# A nanobody against a Tox-PL domain

The nanobody covered a surface of a Tox-PL domain-containing protein from Chitinophaga fulva that had two main parts: a helical stretch near the N-terminus, rich in aromatic side chains, and a neighbouring patch of strands and loops. The structures and effects described here came from a structural model and are plausible predictions that no experiment has checked.

Target sequence: MEKGRAPSFLENYFGRKFTYNLTIDQIKGRVGKPGDLGIVISIRGGGSAHVFNIYNNRGIIQFLDAQTGKVANLKDNYKVFGLLRTN

Starting nanobody: QVQLVETGGGLVQAGGSLRLSCVASGGTFRIIAMGWFRQAPGKERDFVAGIRWSDGITYYQDSVKGRFTISRDNAKNTVYLQMNSLKPEDTAVYYCKALIRPLRGPPLVLFVWGRGTLVTVSS

Co-folded model of the target and the binder:
């Protein structure tokens, strides 16, 4: 990752800003309608970031790994979570 | 599936130049950003240079500023890395990375890595 540049590239592309310091439950509440999409970023103390898609798939909320596009299992590492809604 | 293919690596004497290319292909997608990373033996993969696709703004690791230039060809989905004044410490496998949005299915955001191309700078 370009040491934190991915969040700014995504904000520029989508024309929206990440909201940081959210819990996972707060993030899920912000994609509460079927078809809602977003990007979740998890930032570690070392400055590295992990990027997930969040998608409300017909009422089932999925976190999808940005590397594989498949269902992800979020780690319990040190994290600051941010959300950018994409629709 | 989107694939990234790097070319242009090789062996070069210190002080020399190489130009790397990376082509993104496979499917229908939009590019958000592309960039270059490198990994020397026993080290983590480090950022080298990046380019924001919307406006072409460039970013460089400090150790390569003034020596390396990233550029792009939008029509060819291609990013380039011109490497001048090469030093032995630039020896690494160079990887292309793209941040993309596929146009089919849910409009997810994906990172894609290339396979890498070896650059060896001899003293």
């Amino acid at each position: 990752m370009e040491k934190g540049r991915a969040p700014s590239f995504l904000e520029n592309y989508f024309g929206r800003k990440f909201t940081y310091n959210l819990t996972i439950d707060q993030i899920k509440g912000r994609v509460g309608k079927p078809g809602d999409l977003g990007i979740v970023i998890s930032i570690r103390g070392g400055g590295s970031a992990h990027v997930f898609n969040i998608y409300n798939n017909r009422g089932i909320i999925q976190f999808l790994d940005a590397q594989t596009g498949k269902v992800a299992n979020l780690k319990d590492n040190y994290k600051v979570f941010g959300l950018l809604r994409t629709n | 599936q989107v694939q990234l293919v790097e070319t242009g690596g090789g062996l070069v004497q210190a002080g020399g130049s190489l130009r790397l290319s990376c082509v993104a292909s496979g499917g229908t997608f939009r590019i958000i950003a592309m960039g270059w990373f490198r990994q020397a033996p026993g080290k983590e993969r480090d950022f080298v240079a990046g380019i924001r696709w919307s406006d072409g703004i460039t970013y460089y690791q400090d150790s390569v500023k003034g020596r390396f230039t990233i550029s792009r060809d939008n029509a060819k989905n291609t990013v380039y890395l011109q490497m001048n004044s090469l030093k032995p410490e630039d020896t690494a496998v160079y990887y292309c990375k793209a941040l993309i949005r596929p146009l089919r299915g849910p409009p997810l955001v994906l990172f894609v890595w290339g396979r890498g191309t070896l650059v060896t700078v001899s003293s």

Residues are numbered sequentially along each chain, not by an antibody scheme. The binder's CDR1 and CDR2 loops lay against the target's helical residues, chiefly Phe9, Asn12 and Tyr13. CDR3 reached from Leu10, Tyr13 and Phe14 across the strands to the loop at Ala66, while the framework met Met1 and Glu2. Each mutant was built on the running best, initially the starting nanobody, and compared with it.

## The helical face and the Ala66 loop

Gly50→Asn/Tyr59→Glu/Phe111→Met was less likely to bind, by the model. In CDR2, Asn50 gained contact with the target's Phe9, while Glu59 formed a salt bridge with Arg5 but gave up the tyrosine's contact with Phe9. In CDR3, Met111 kept the backbone hydrogen bond to the target's Ala66 but no longer reached Gln67. The binder also shifted, and no one mutation could be blamed.

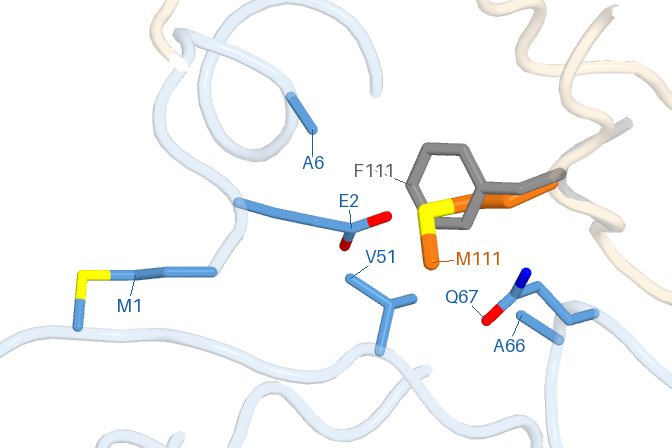
Phe111→Met is shown near the target's Met1, Glu2, Ala6, Val51, Ala66 and Gln67, with the old side chain gray, the new one orange and target residues blue. In every panel, a dashed line is a polar contact in that particular model; a bond that most other predictions lack is treated as absent in the text.

Tyr59→Ile alone also lowered the modelled likelihood of binding. Isoleucine still touched the target's Arg5 and Phe9, but the binder's Phe37 lost Met1 and its Val109 lost Leu10. A flat ring probably suited the neighbouring guanidinium and phenyl groups better than a branched aliphatic chain.

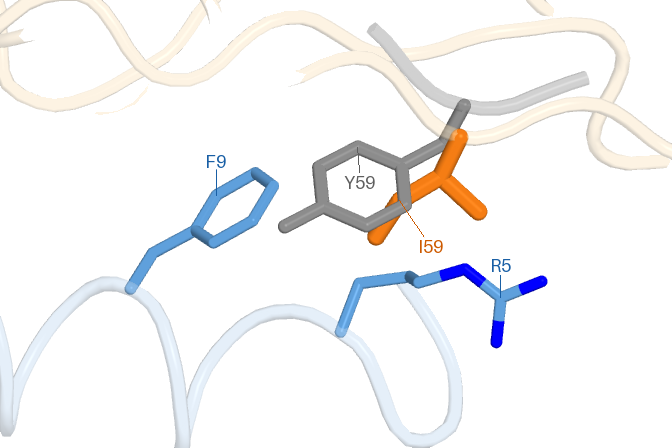
Tyr59→Ile is shown with the target's Arg5 and Phe9.

Arg30→Met, in CDR1, left the predicted chance of binding about the same. Arginine had only grazed the target's Tyr13, whereas methionine rested against it. The added contact brought no evident benefit, and Arg30 stayed.

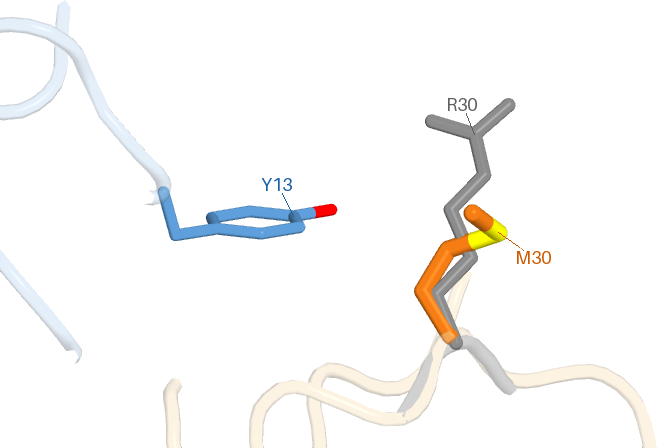
Arg30→Met is shown beside the target's Tyr13.

With Arg101→Tyr, in CDR3, the model found the nanobody more likely to bind. Both side chains lay against the target's Tyr13 and Phe14, and in the mutant the binder's Arg30 also settled onto Tyr13. An uncharged ring plausibly fitted this aromatic pair better than a flexible, charged chain. This mutant became the running best.

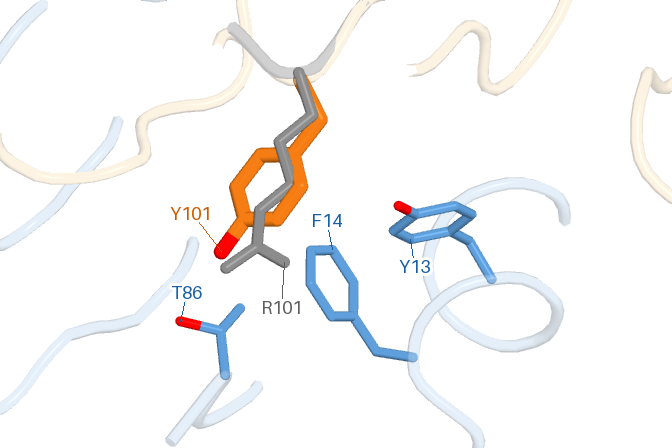
Arg101→Tyr is shown with the target's Tyr13, Phe14 and Thr86.

## Around Phe9, Asn12 and Tyr13

Arg52→Lys made binding less likely in the model. This CDR2 arginine had touched both Phe9 and Asn12 of the target, and lysine retained only Phe9. Since the positive charge was preserved, the arginine's reach and broad, flat guanidinium group were probably what mattered.

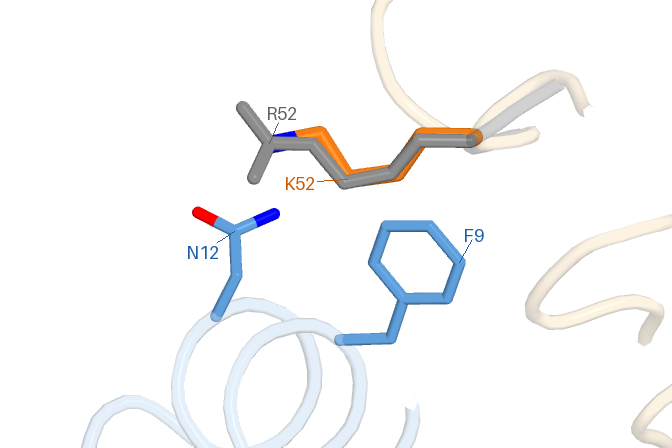
Arg52→Lys is shown against the target's Phe9 and Asn12.

Ser54→Leu was about as likely to bind as the running best, by the model. The serine's hydrogen bond to the target's Asn12 gave way to a nonpolar contact with Tyr13. One interaction may have compensated for the other, and serine was retained.

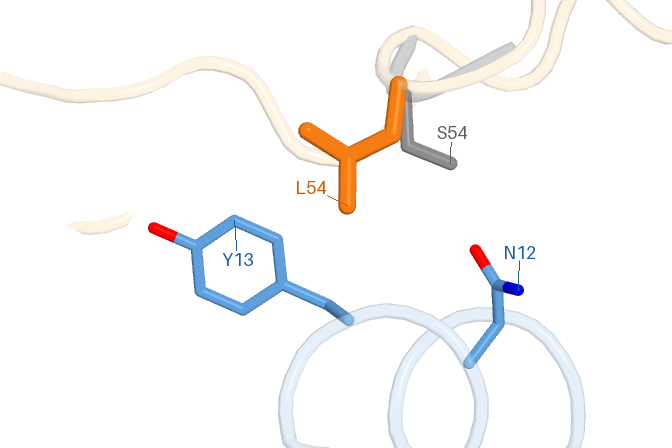
Ser54→Leu is shown with the target's Asn12 and Tyr13.

Tyr59→Leu was predicted to be less likely to bind. Leucine still met the target's Arg5 and Phe9, while the binder's framework residue Phe47 moved its contact from Glu2 to Lys3. As with isoleucine, touching the same partners was not enough, which strengthened the case for a ring at position 59.

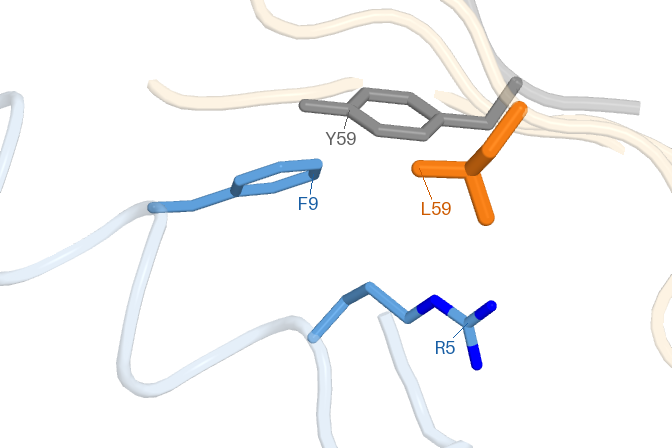
Tyr59→Leu is shown next to the target's Arg5 and Phe9.

Ser54→Gly/Leu99→Asp/Tyr101→Phe came out far less likely to bind in the model. Gly54 could not make the serine's hydrogen bond to the target's Asn12. Asp99 lost the leucine's contact with Leu10 and only brushed Ala6 and Phe9, and Phe101 kept Phe14 but not Tyr13. The binder shifted, and its framework let go of Met1 and Glu2. Placing a carboxylate among nonpolar side chains was a plausible cost, although the three mutations were not separated.

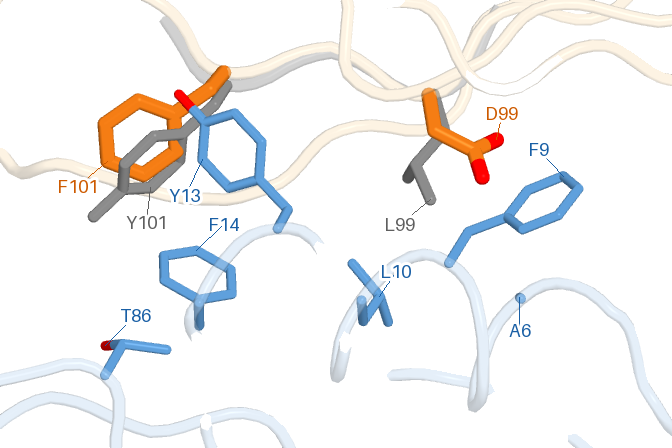
Tyr101→Phe and Leu99→Asp are shown with the target's Ala6, Phe9, Leu10, Tyr13, Phe14 and Thr86.

Arg52→His sharply reduced the predicted likelihood of binding. Histidine still touched the target's Phe9 and Asn12, and the binder's Asp55 even gained a hydrogen bond to Asn12, so the contacts did not explain the drop. A short, mostly neutral ring may simply have been a poor substitute for arginine.

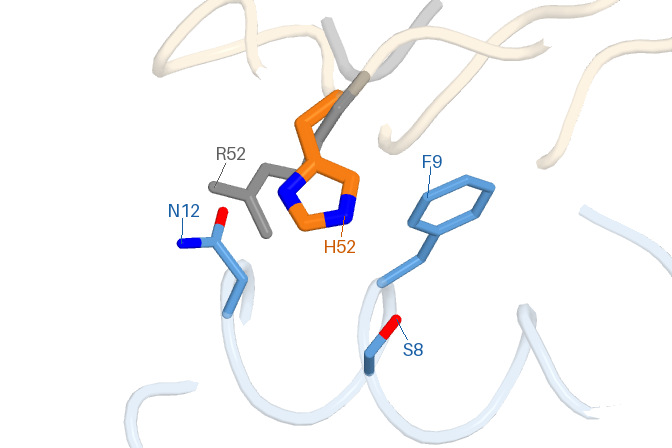
Arg52→His is shown near the target's Ser8, Phe9 and Asn12.

Ile32→Trp, in CDR1, was also far less likely to bind, by the model. Isoleucine had sat against the target's Phe9 and Tyr13, whereas tryptophan lay against Tyr13 and Phe14 in a shifted complex. The binder's Phe47 and Arg52 made new contacts, but Arg30 left Tyr13 and the framework left Met1 and Glu2. The indole was probably too bulky for the original fit.

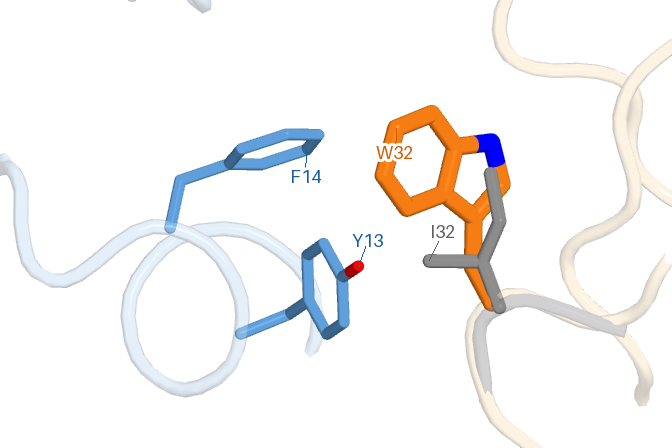
Ile32→Trp is shown with the target's Tyr13 and Phe14, the old binder laid onto the new pose.

For Arg52→Thr, the modelled chance of binding fell steeply. Threonine touched the target's Phe9 but not Asn12. The binder's Asp55 replaced Ser54 as the hydrogen-bond partner of Asn12, and Arg30 came away from Tyr13. Together with lysine and histidine, this suggested that position 52 needed arginine's combination of length, flatness and charge.

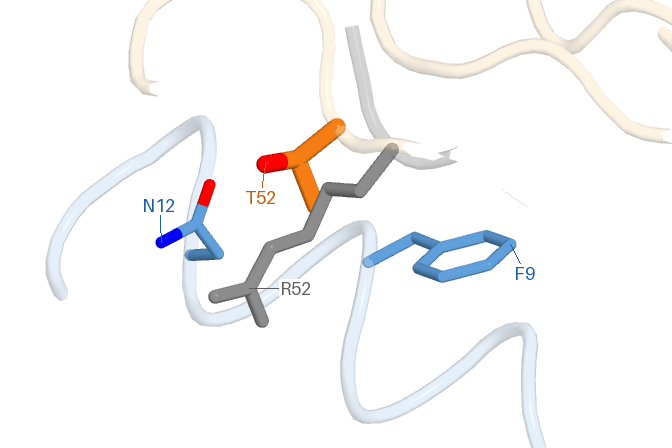
Arg52→Thr is shown with the target's Phe9 and Asn12.

Ser54→Tyr left the nanobody less likely to bind, according to the model. The hydrogen bond to the target's Asn12 disappeared, and the ring made only glancing contact with that residue. Unlike leucine, tyrosine found no compensating contact with Tyr13, and a new one between the binder's Lys97 and the target's Met1 apparently did not make up the loss.

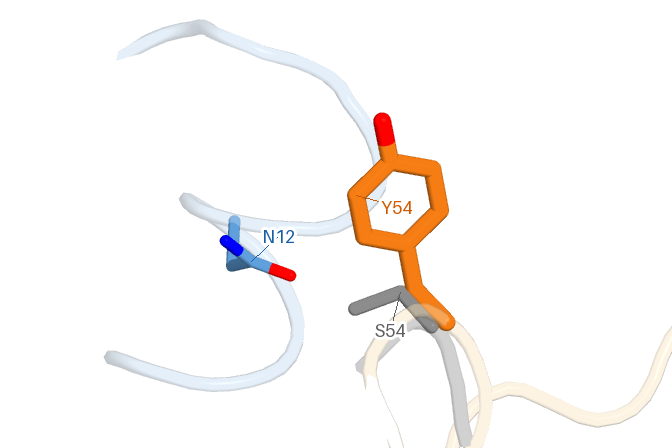
Ser54→Tyr is shown beside the target's Asn12.

## CDR3, the strands and the N-terminus

Pro107→Met/Leu110→Tyr/Phe111→Thr made little difference to the predicted likelihood of binding. Met107 and Tyr110 had only faint contact with the target's Leu37 and Ala66, respectively, where the old residues had packed. Thr111 lost the phenylalanine's packing against Val51, Ala66 and Gln67 but kept the backbone hydrogen bond to Ala66. This stretch may have relied more on its main chain than on these side chains. The mutations were not kept.

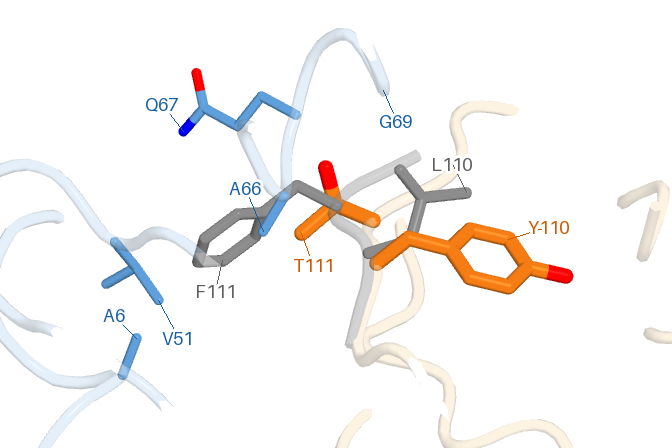
Phe111→Thr and Leu110→Tyr are shown with the target's Ala6, Val51, Ala66, Gln67 and Gly69.

Gly105→Arg was more likely to bind, by the model, and became the running best. Neither residue made a lasting contact with the target, so the contacts offered no explanation. Replacing a flexible glycine might have restricted the shape of CDR3, but that remained a guess.

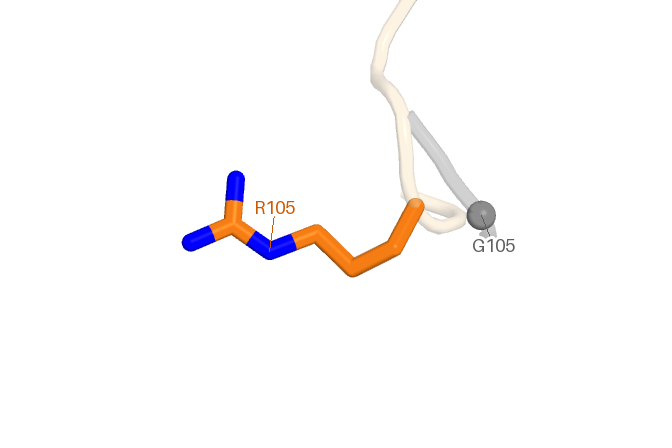
Gly105→Arg is shown with no target residue close enough to be drawn.

Ile57→Thr/Leu108→Phe/Val109→Ile left the modelled prospect of binding essentially unchanged. Position 57, in CDR2, stayed clear of the target. Phe108 added the target's Leu37 and Tyr55 to the leucine's partners, Asn53 and Leu64. Ile109 added Leu10 and Ala66 to Phe14 and Ile39, and kept the backbone hydrogen bond to Asn53. The patch seemed to accept larger hydrophobic groups without rewarding them, and the running best stood.

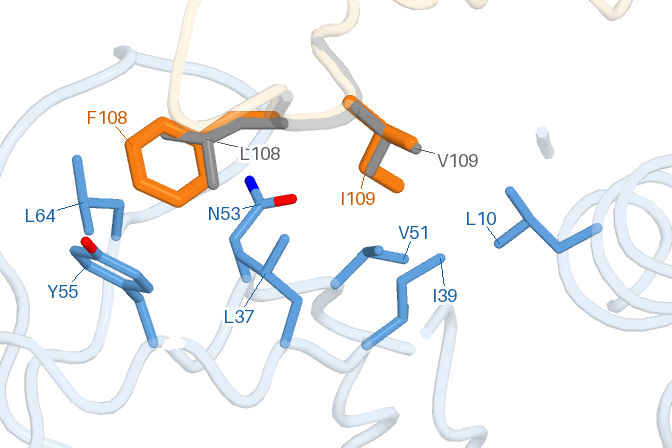
Val109→Ile and Leu108→Phe are shown among the target's Leu10, Leu37, Ile39, Val51, Asn53, Tyr55 and Leu64.

Gly35→Asp/Ile100→Val/Pro102→Asp raised the predicted likelihood of binding, and all three mutations were kept. Gly35, in CDR1, had scarcely met the target's Glu2, whereas Asp35 lay against Met1 and hydrogen-bonded to the backbone of Met1 and Glu2. A carboxylate is well suited to accepting such bonds. Positions 100 and 102 had no stable target contact before or after, though the binder's Leu110 regained Ala66. Asp35 was the most visible explanation, but it was never tried alone.

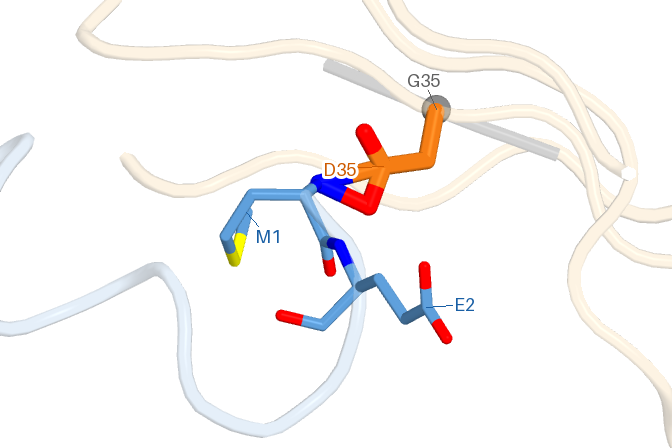
Gly35→Asp is shown with the target's Met1 and Glu2.

## What the target wants from a binder

The overall best design carried Gly35→Asp/Ile100→Val/Arg101→Tyr/Pro102→Asp/Gly105→Arg. By the model, it was far more likely to bind than the starting nanobody, and its interface was predicted with confidence.

Final nanobody: QVQLVETGGGLVQAGGSLRLSCVASGGTFRIIAMDWFRQAPGKERDFVAGIRWSDGITYYQDSVKGRFTISRDNAKNTVYLQMNSLKPEDTAVYYCKALVYDLRRPPLVLFVWGRGTLVTVSS

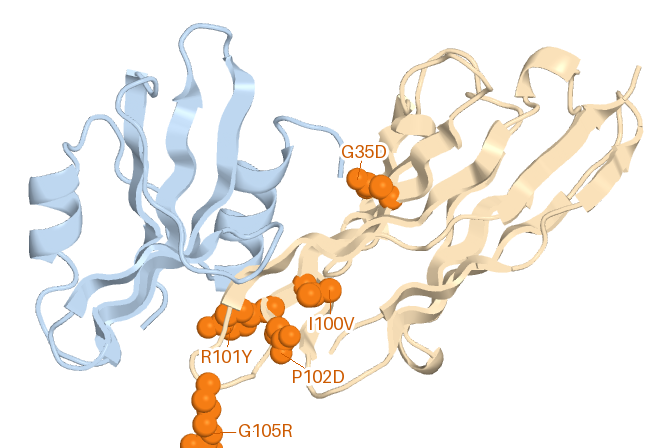
The whole final complex is shown with the target pale blue, the binder pale orange and the side chains that differ from the start as orange spheres.

On the helical face, the predictions favored flat side chains: the binder's Tyr59 against the target's Arg5 and Phe9, Arg52 against Phe9 and Asn12, and Tyr101 against Tyr13 and Phe14. They favored isoleucine over tryptophan at position 32 and, less certainly, a nonpolar Leu99 beside the target's Leu10. Position 54 could either hydrogen-bond to Asn12, as serine did, or pack against Tyr13, as leucine did.

Across the strands and the Ala66 loop, the favored designs kept hydrophobic residues at binder positions 108 and 109, and backbone hydrogen bonds from 109 to the target's Asn53 and from 111 to Ala66, with some freedom in the side chains. The predictions also favored Arg105, for unclear reasons, and the combination that placed Asp35 against the target's N-terminal backbone.

They argued against replacing the binder's Arg52, against aliphatic residues at 59, against large aromatics at 32 or 54 and, tentatively, against a negative charge at 99. Extra contacts alone did not reliably make binding more likely in the model.